Nanobody designs against a transmembrane protein 256 homolog

The surface that the nanobody covered on its target, a transmembrane protein 256 homolog from Eleutherozoa, combined nonpolar and aromatic side chains on helices with largely polar loops beside them. All structures and effects on binding described here were computed, and none was measured.

Target sequence: MPAIVKPGELFVQIAGISGALAVALGAYGAHGMKNQSPEAKHTFDTASRYHFVHTLALLGIPLTNNPNLSGSLLTLGMVLFSGTCYFSALTGSTALNRLAPIGGMTLIAGWASMALGNLR

Starting nanobody sequence: QVQLQESGGGLVQPGGSLRLSCTASESIFGVLRMGWYRQISGKERELVARIAYFDDATDYSDSVKGRFTITRDNTKNTVYLQMNSLKRGDTAVYYCNALRLAGGFLEDIWGQGTQVTVSS

Predicted structure:
């Protein structure tokens, strides 16, 4: 029988991939950001911190009342917030900066959704 | 392998000007940013100016703002640093740098460096 991926387990698999990327990017941050501006280093560190924290949060999604809702919001918010911060820190471009607040609001919604009871 | 070739360094009097050039030896596909860094004798390498490849957004260290200008020529894979109102404190080895994403990995590429000496 093919592997069956339950909704909560999908987000654990996403966390696995995300965690590996977070470690790889963290390794770059430790060595590759040495000669960058304090602002770029700070932005990269913020991206890394949010990336790791929300990667770990995805491991808890199977325990939540609405795993598809909460998992999707946290995943999307993490991509928008940390992804945008990584992009800004690494490239120096400000083109995507507006997405960071949207990502932050999405993450807030993701955490808040964990407090909801089962939605029909 | 992409290599960076710097030119334009030399000896100049205080208040003088120099223009540094940095040309990539091969295609700059996957380049995220380019920039100029300097190493003042006895100090660590520090950012001078950088330019984002995506939208040409620029960033300058506080010590060179208003005096130095970074520009990019997409058609020649070349980045320029115009240095005006040079001071003795600008004496350093200037390095060209490019950050490239190739094969899923981030790669910092450094030039050999060019000496800029500001002396009367």
């Amino acid at each position: 029988m093919p592997a069956i991926v339950k909704p909560g387990e999908l987000f654990v698999q996403i966390a696995g991939i995300s965690g590996a990327l977070a470690v790889a990017l963290g390794a770059y941050g430790a060595h590759g950001m040495k000669n960058q501006s304090p602002e770029a280093k700070h932005t990269f560190d913020t991206a890394s911190r949010y990336h790791f924290v929300h990667t770990l949060a995805l491991l808890g999604i199977p325990l939540t009342n609405n795993p598809n809702l909460s998992g999707s919001l946290l995943t999307l918010g993490m991509v928008l917030f940390s992804g945008t911060c990584y992009f800004s820190a690494l490239t120096g471009s400000t083109a995507l900066n507006r997405l960071a607040p949207i990502g932050g609001m999405t993450l807030i919604a993701g955490w808040a959704s964990m407090a909801l009871g089962n939605l029909r | 392998q992409v290599q960076l070739q710097e030119s334009g360094g030399g000896l100049v009097q205080p208040g003088g000007s120099l223009r540094l050039s940095c040309t990539a030896s091969e295609s700059i596909f996957g380049v995220l940013r380019m920039g100029w860094y300097r190493q003042i004798s006895g100090k660590e390498r520090e950012l001078v100016a950088r330019i984002a490849y995506f939208d040409d957004a620029t960033d300058y260290s506080d010590s060179v703002k208003g005096r130095f200008t970074i520009t990019r020529d997409n058609t020649k894979n070349t980045v320029y640093l115009q240095m005006n109102s040079l001071k003795r404190g600008d004496t350093a080895v200037y390095y060209c740098n490019a950050l490239r994403l190739a094969g899923g990995f981030l790669e910092d590429i450094w030039g050999q460096g060019t000496q800029v000496t500001v002396s009367s």

Residues are numbered sequentially along each chain, without an antibody numbering scheme. The target's helices offered Tyr28, Phe87, Leu90 and Thr91, while its loops offered Asn35 to Ser37 and Gly92 to Ala95. The binder met them with its three variable loops (CDR1 to CDR3) and part of its framework. Each design was made from, and compared with, the best so far, called the working design.

The first design had valine in place of Leu106, a CDR3 residue that rested against the target's Tyr28 and Leu90. What this produced was much weaker predicted binding. The binder could no longer be placed reliably, perhaps because the shorter valine could not span that nonpolar patch.

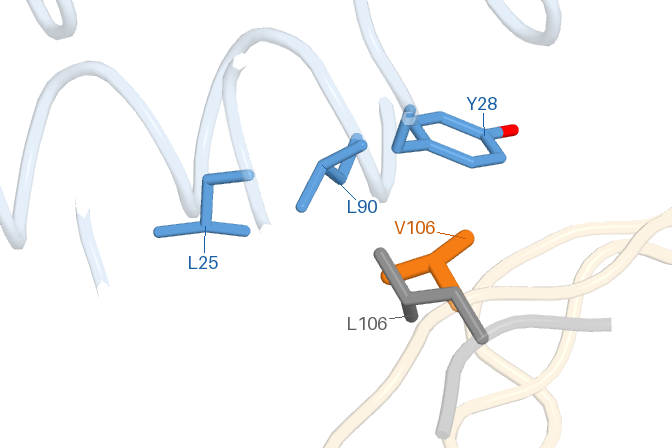
Valine (orange) in place of Leu106 (gray), laid onto the earlier pose, with target Leu25, Tyr28 and Leu90 (blue). Only one of the repeated predictions is pictured each time, with dashes for its possible hydrogen bonds; the description keeps to bonds found in a majority of the models.

In CDR2, lysine went in place of Arg50, which hydrogen-bonded to target Gln36, and histidine in place of Phe54, which lay against target Phe87 and Ala95. The pair was flagged as probably binding far more loosely than the working design. No dependable pose emerged. Lysine has fewer hydrogen-bond donors than arginine and histidine is more polar than phenylalanine, so either could have been responsible.

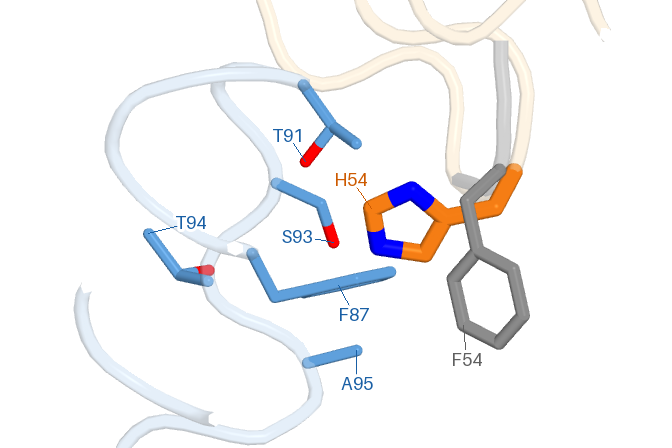
Histidine in place of Phe54, laid onto the earlier pose, with target Phe87, Ser93 and Ala95.

Next came leucine in place of Gly104, a CDR3 residue with no lasting target contact. With the binder carrying it, predicted affinity rose, and this became the working design. The leucine also made no lasting contact, and the backbone hydrogen bond from binder Arg45 to target Asn35 disappeared. Contacts did not explain the gain, though replacing a flexible glycine may have steadied the loop.

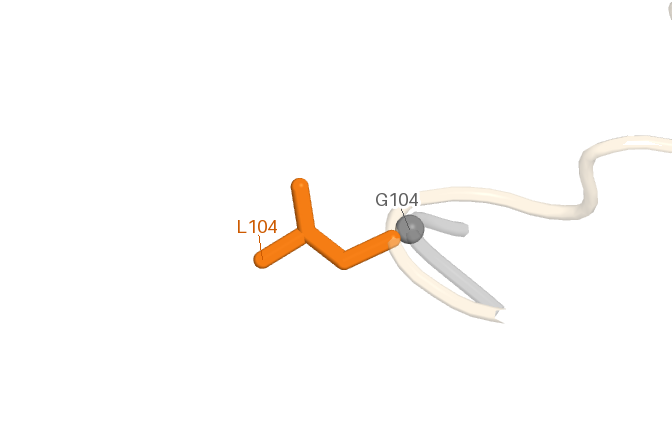
Leucine in place of Gly104, with no target residue close enough to draw.

Phenylalanine was then put in place of Leu106, against target Tyr28 and Leu90. Once it was introduced, modelled binding weakened. The ring kept those partners and reached target Leu25, while binder Ala52 gained contact with target Gly92 and binder Asp55 bonded to the backbone of target Thr94. However, binder Arg33 lost a hydrogen bond it had formed with target Gln36, and binder Leu99 left Tyr28. The larger side chain seemed to fit at its neighbours' expense.

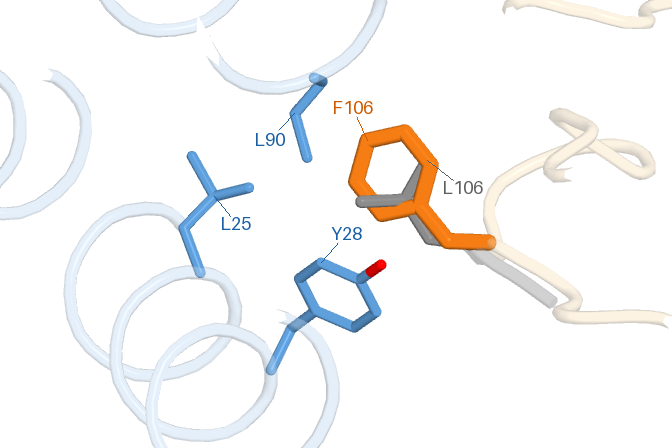
Phenylalanine in place of Leu106, with target Leu25, Tyr28 and Leu90.

Another design combined threonine in place of Arg50, the partner of target Gln36, with tryptophan in place of Leu106, beside target Tyr28 and Leu90. These produced far weaker predicted binding and an uncertain pose. Threonine may have been too short, tryptophan too bulky, or both.

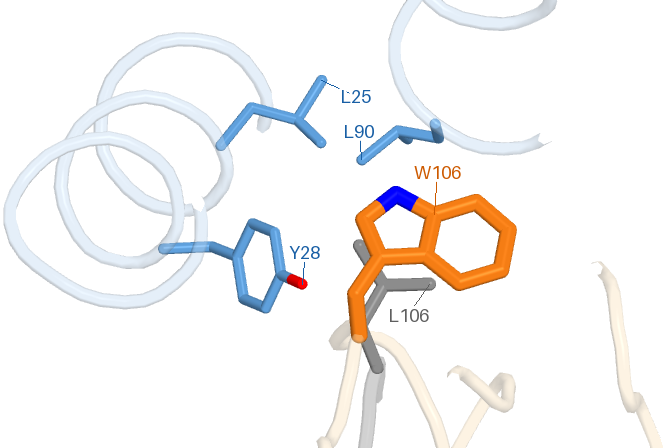
Tryptophan in place of Leu106, laid onto the earlier pose, with target Leu25, Tyr28 and Leu90.

Serine in place of Asp55 came with tyrosine in place of Asp108. The former aspartate, in CDR2, touched and hydrogen-bonded to target Ser93, and the latter, in CDR3, hydrogen-bonded to target Tyr28. The model marked this design as probably much looser, and its placement was unresolved. Carboxylates accept hydrogen bonds well from hydroxyl groups, so losing either might have mattered.

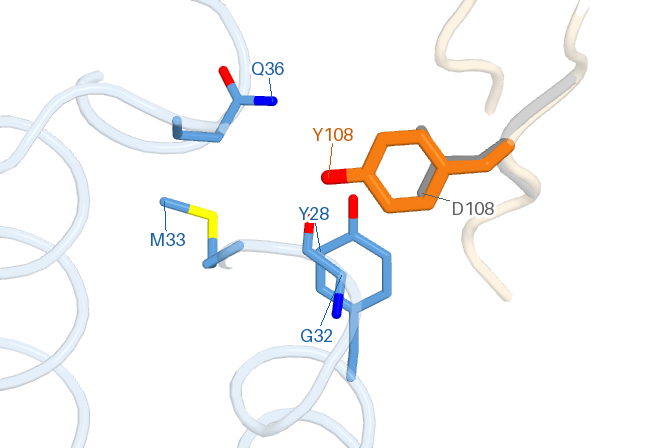
Tyrosine in place of Asp108, laid onto the earlier pose, with target Tyr28, Met33 and Gln36.

Leucine in place of Phe54, next to target Phe87 and Ala95, was paired with aspartate in place of Leu99, a CDR3 residue against target Tyr28 and Leu90. With both aboard, expected affinity fell steeply, and no trustworthy pose remained. A charge on a nonpolar patch is usually costly, but the missing aromatic ring could also have contributed.

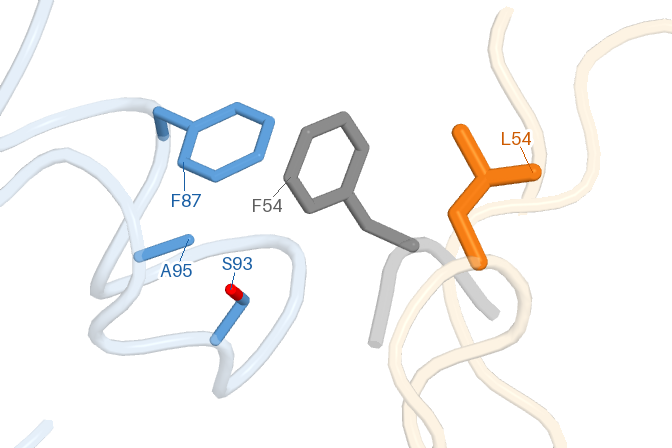
Leucine in place of Phe54, laid onto the earlier pose, with target Phe87, Ser93 and Ala95.

In CDR1, aspartate went in place of Phe29, which had no persistent contact with the target. On its introduction, predicted binding improved, and it joined Leu104 in the working design. The aspartate stayed off the target too, so any benefit was presumably indirect, perhaps through the loop's shape or the binder's charge.

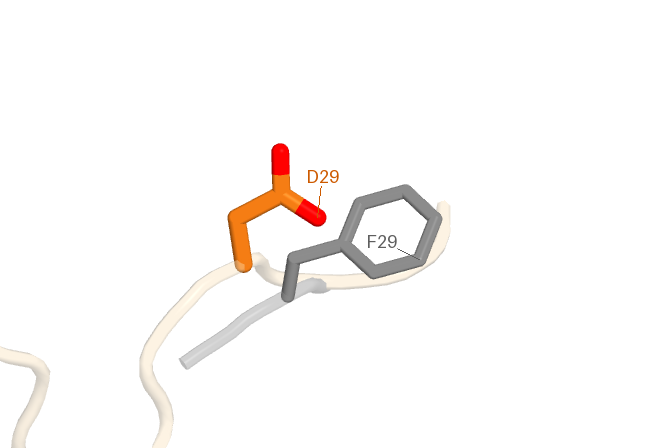
Aspartate in place of Phe29, with no target residue near enough to show.

Tyrosine was tried in place of Leu106, the neighbour of target Tyr28 and Leu90. It produced much weaker computed binding, without a settled pose. As with phenylalanine, a rigid ring may have fitted poorly, and the hydroxyl added polarity at a largely nonpolar spot.

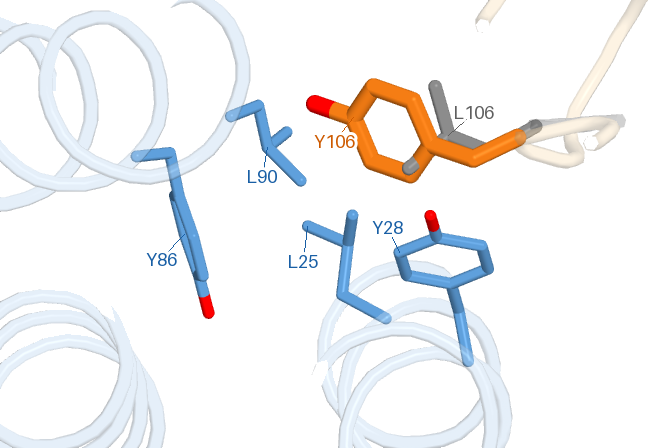
Tyrosine in place of Leu106, laid onto the earlier pose, with target Tyr28, Tyr86 and Leu90.

Valine in place of Leu32, a CDR1 residue that only grazed target Thr91, accompanied lysine in place of Asp55, which hydrogen-bonded to target Ser93. The prediction flagged far looser binding and could not position the binder with confidence. Swapping an acceptor for a long, positive donor was a plausible cause, although the valine could not be excluded.

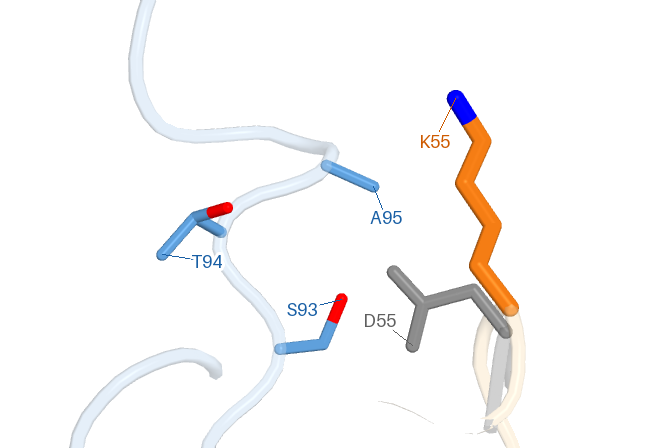
Lysine in place of Asp55, laid onto the earlier pose, with target Ser93, Thr94 and Ala95.

Methionine was put in place of Arg33, a CDR1 residue that lay along target Thr91 and hydrogen-bonded to the backbone of target Leu90. When the binder carried it, predicted affinity dropped sharply and the pose became unreliable. Methionine is long and flexible but lacks arginine's charge and donors, which suggested that the polar tip mattered.

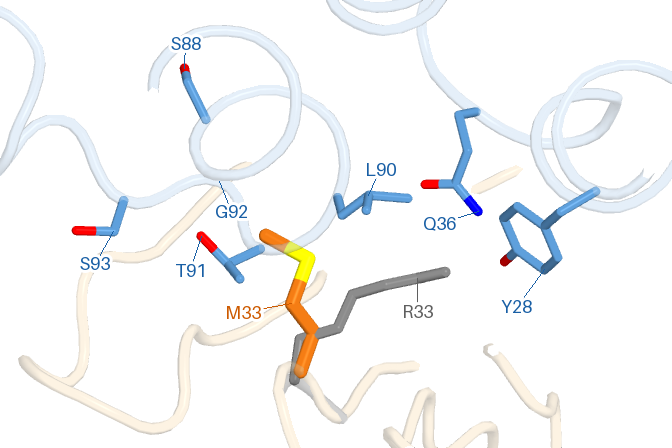
Methionine in place of Arg33, laid onto the earlier pose, with target Gln36, Leu90 and Thr91.

Phenylalanine in place of Leu106, against target Tyr28 and Leu90, was tried again, now with Asp29 in the binder. Modelled binding weakened greatly. The binder shifted, taking the ring to target Ser88, Asn97 and Ala100. Binder Leu99 lost both Tyr28 and Leu90, and binder Ala52 lost target Thr91. Again the ring appeared to disturb the surrounding fit.

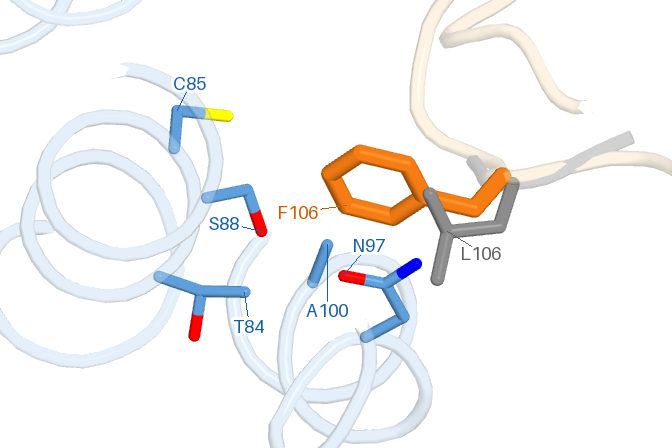
Phenylalanine in place of Leu106, with the old binder laid onto the new pose, near target Ser88, Asn97 and Ala100.

Serine in place of Ala52, a CDR2 residue against target Thr91 and Ser93, was combined with isoleucine in place of Asp108, which touched and hydrogen-bonded to target Tyr28. What they produced was far weaker predicted binding, with no clear placement. Isoleucine's side chain cannot hydrogen-bond, and serine may have crowded a close contact, but their effects could not be separated.

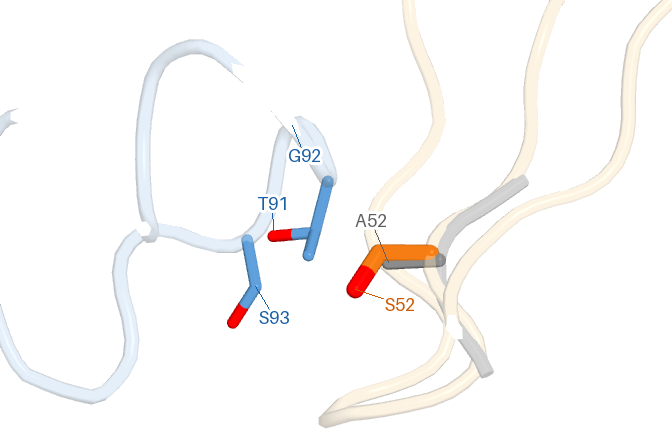
Serine in place of Ala52, laid onto the earlier pose, with target Thr91, Gly92 and Ser93.

Tyrosine then went in place of Arg33, which met target Leu90 and Thr91, and leucine in place of Phe54, which met target Phe87 and Ala95. This design was flagged as likely to bind much more loosely, and its pose was doubtful. Losing either arginine's polar tip or phenylalanine's flat face might have accounted for that.

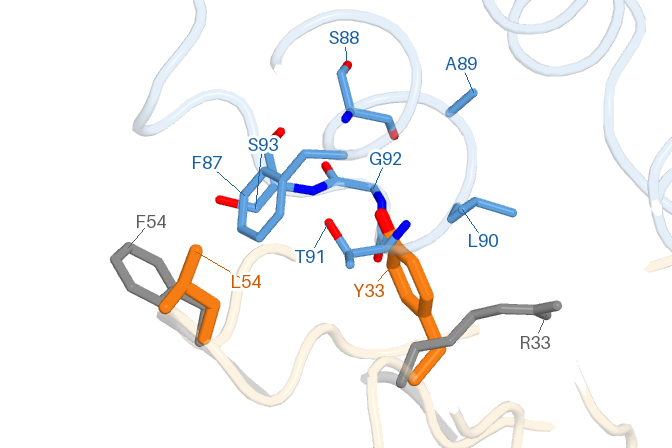
Tyrosine in place of Arg33 and leucine in place of Phe54, laid onto the earlier pose, with target Phe87, Leu90 and Thr91.

Isoleucine was tried in place of Leu99, against target Tyr28 and Leu90. With this replacement, expected affinity fell a long way and the model found no convincing pose. The two residues are equally large and similarly nonpolar, so branching closer to the backbone probably spoiled the fit or the loop's shape.

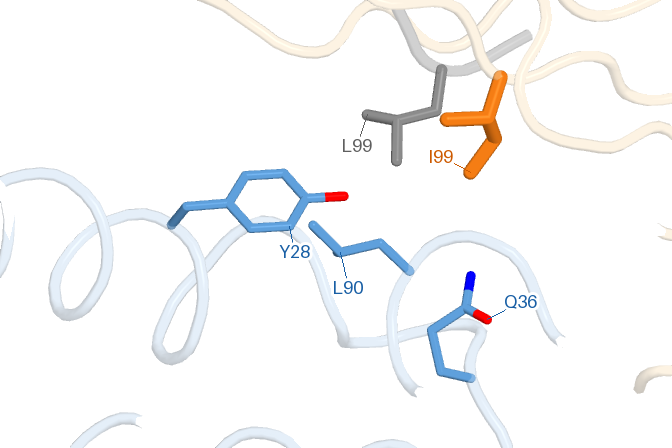
Isoleucine in place of Leu99, with target Tyr28, Gln36 and Leu90.

Aspartate went in place of Arg50, which by then hydrogen-bonded to target Gln36 and the backbone of target Ala89. Once it was introduced, predicted binding weakened severely, leaving the pose undetermined. A short, negative side chain cannot donate to a backbone carbonyl, and like lysine and threonine it presumably failed to reproduce arginine's bridging.

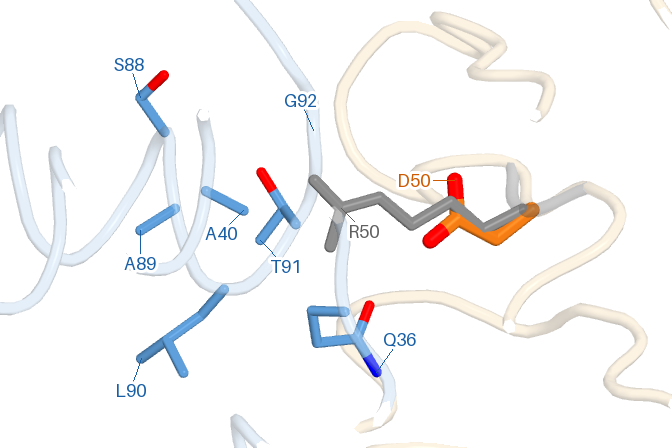
Aspartate in place of Arg50, laid onto the earlier pose, with target Gln36 and Ala89.

Asparagine was put in place of Ala52, which nestled against target Thr91 and Ser93. It produced much weaker modelled binding and no reliable arrangement of the complex. There was probably little room for a larger, polar group so close to the target's loop.

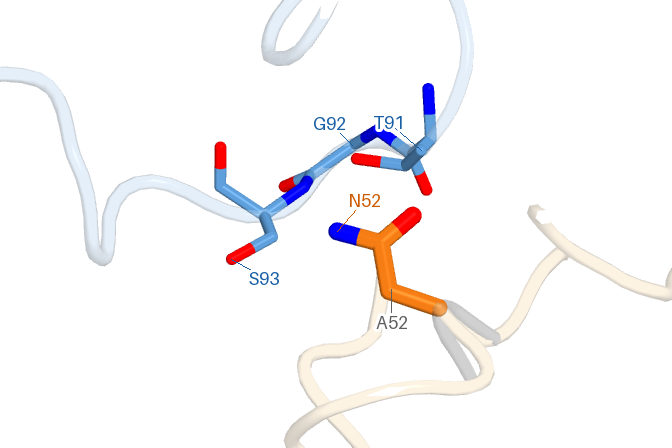
Asparagine in place of Ala52, laid onto the earlier pose, with target Thr91, Gly92 and Ser93.

Serine was tried in place of Arg33, the contact for target Thr91 and the Leu90 backbone. It was marked as probably far looser than the working design, with an uncertain placement. Taken with methionine and tyrosine, this suggested that the position needed both reach and a charged hydrogen-bond donor.

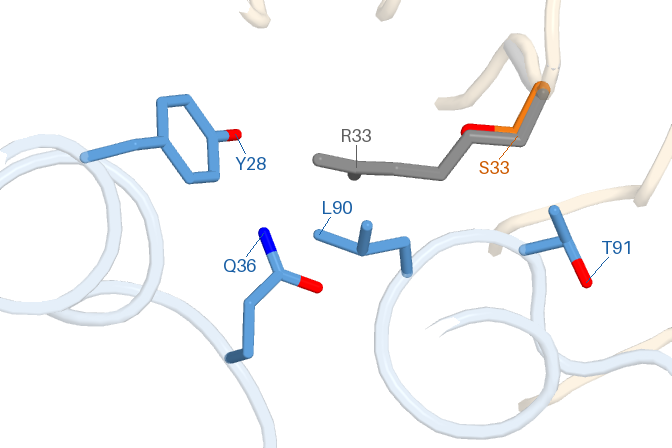
Serine in place of Arg33, laid onto the earlier pose, with target Gln36, Leu90 and Thr91.

In CDR3, leucine in place of Phe105 came with glycine in place of Glu107, and neither original residue touched the target consistently. With the binder carrying both, predicted affinity rose, and they were kept. Neither new residue made lasting contact, and binder Arg33 lost its bond to the backbone of target Leu90. The contacts offered no explanation, and neither replacement could be credited alone, though both flanked binder Leu106 and may have altered how it was presented.

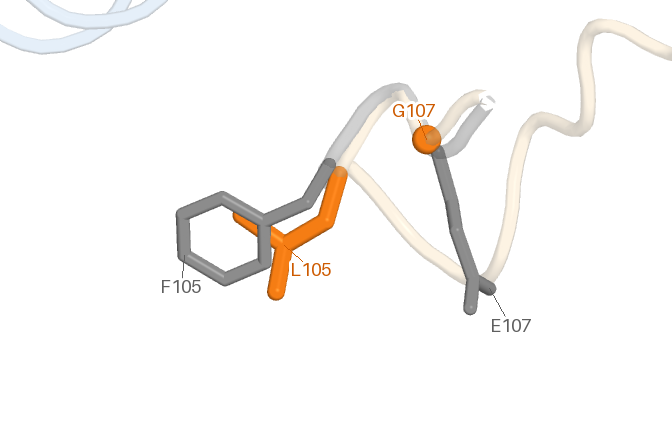
Leucine in place of Phe105 and glycine in place of Glu107, with no target residue within drawing range.

That design was the best overall, carrying Asp29, Leu104, Leu105 and Gly107. It had a confidently modelled interface and was predicted to bind far better than the starting nanobody.

Final sequence: QVQLQESGGGLVQPGGSLRLSCTASESIDGVLRMGWYRQISGKERELVARIAYFDDATDYSDSVKGRFTITRDNTKNTVYLQMNSLKRGDTAVYYCNALRLAGLLLGDIWGQGTQVTVSS

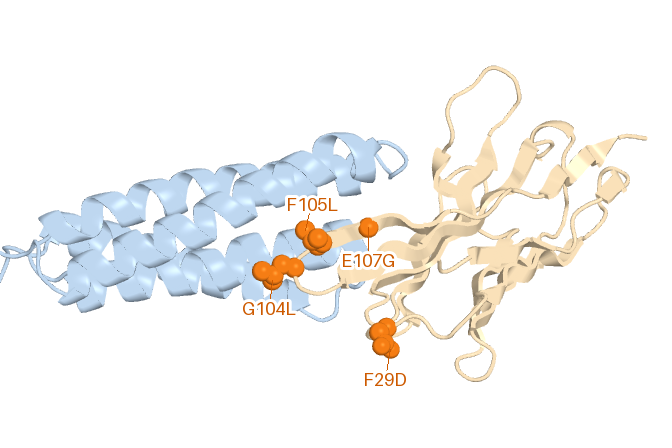
The whole final complex, with the target pale blue, the binder pale orange and the side chains that differ from the start as orange spheres.

For this target, the predictions favored leucine at binder positions 99 and 106, covering target Tyr28 and Leu90. They favored arginine at 33 and 50, both of which ended up hydrogen-bonded to target Gln36, with Arg33 also against target Thr91 and Arg50 reaching the backbone of target Ala89. Position 52 was best left as a small alanine against target Thr91 and Ser93.

On less direct evidence, since they were only replaced in pairs, the predictions also favored keeping binder Phe54 against target Phe87 and Ala95, and binder Asp55 and Asp108 as hydrogen-bond partners for target Ser93 and Tyr28, respectively. The binder's framework residues Tyr37, Arg45 and Leu47 held the target loop at Asn35 and Gln36, but were never varied.

The predictions disfavored aromatic rings or valine at 106, isoleucine at 99, asparagine at 52 and the loss of either interface arginine. Every design that replaced a contacting residue fared worse, so the models favored preserving those side chains and varying the loop positions that lay off the target.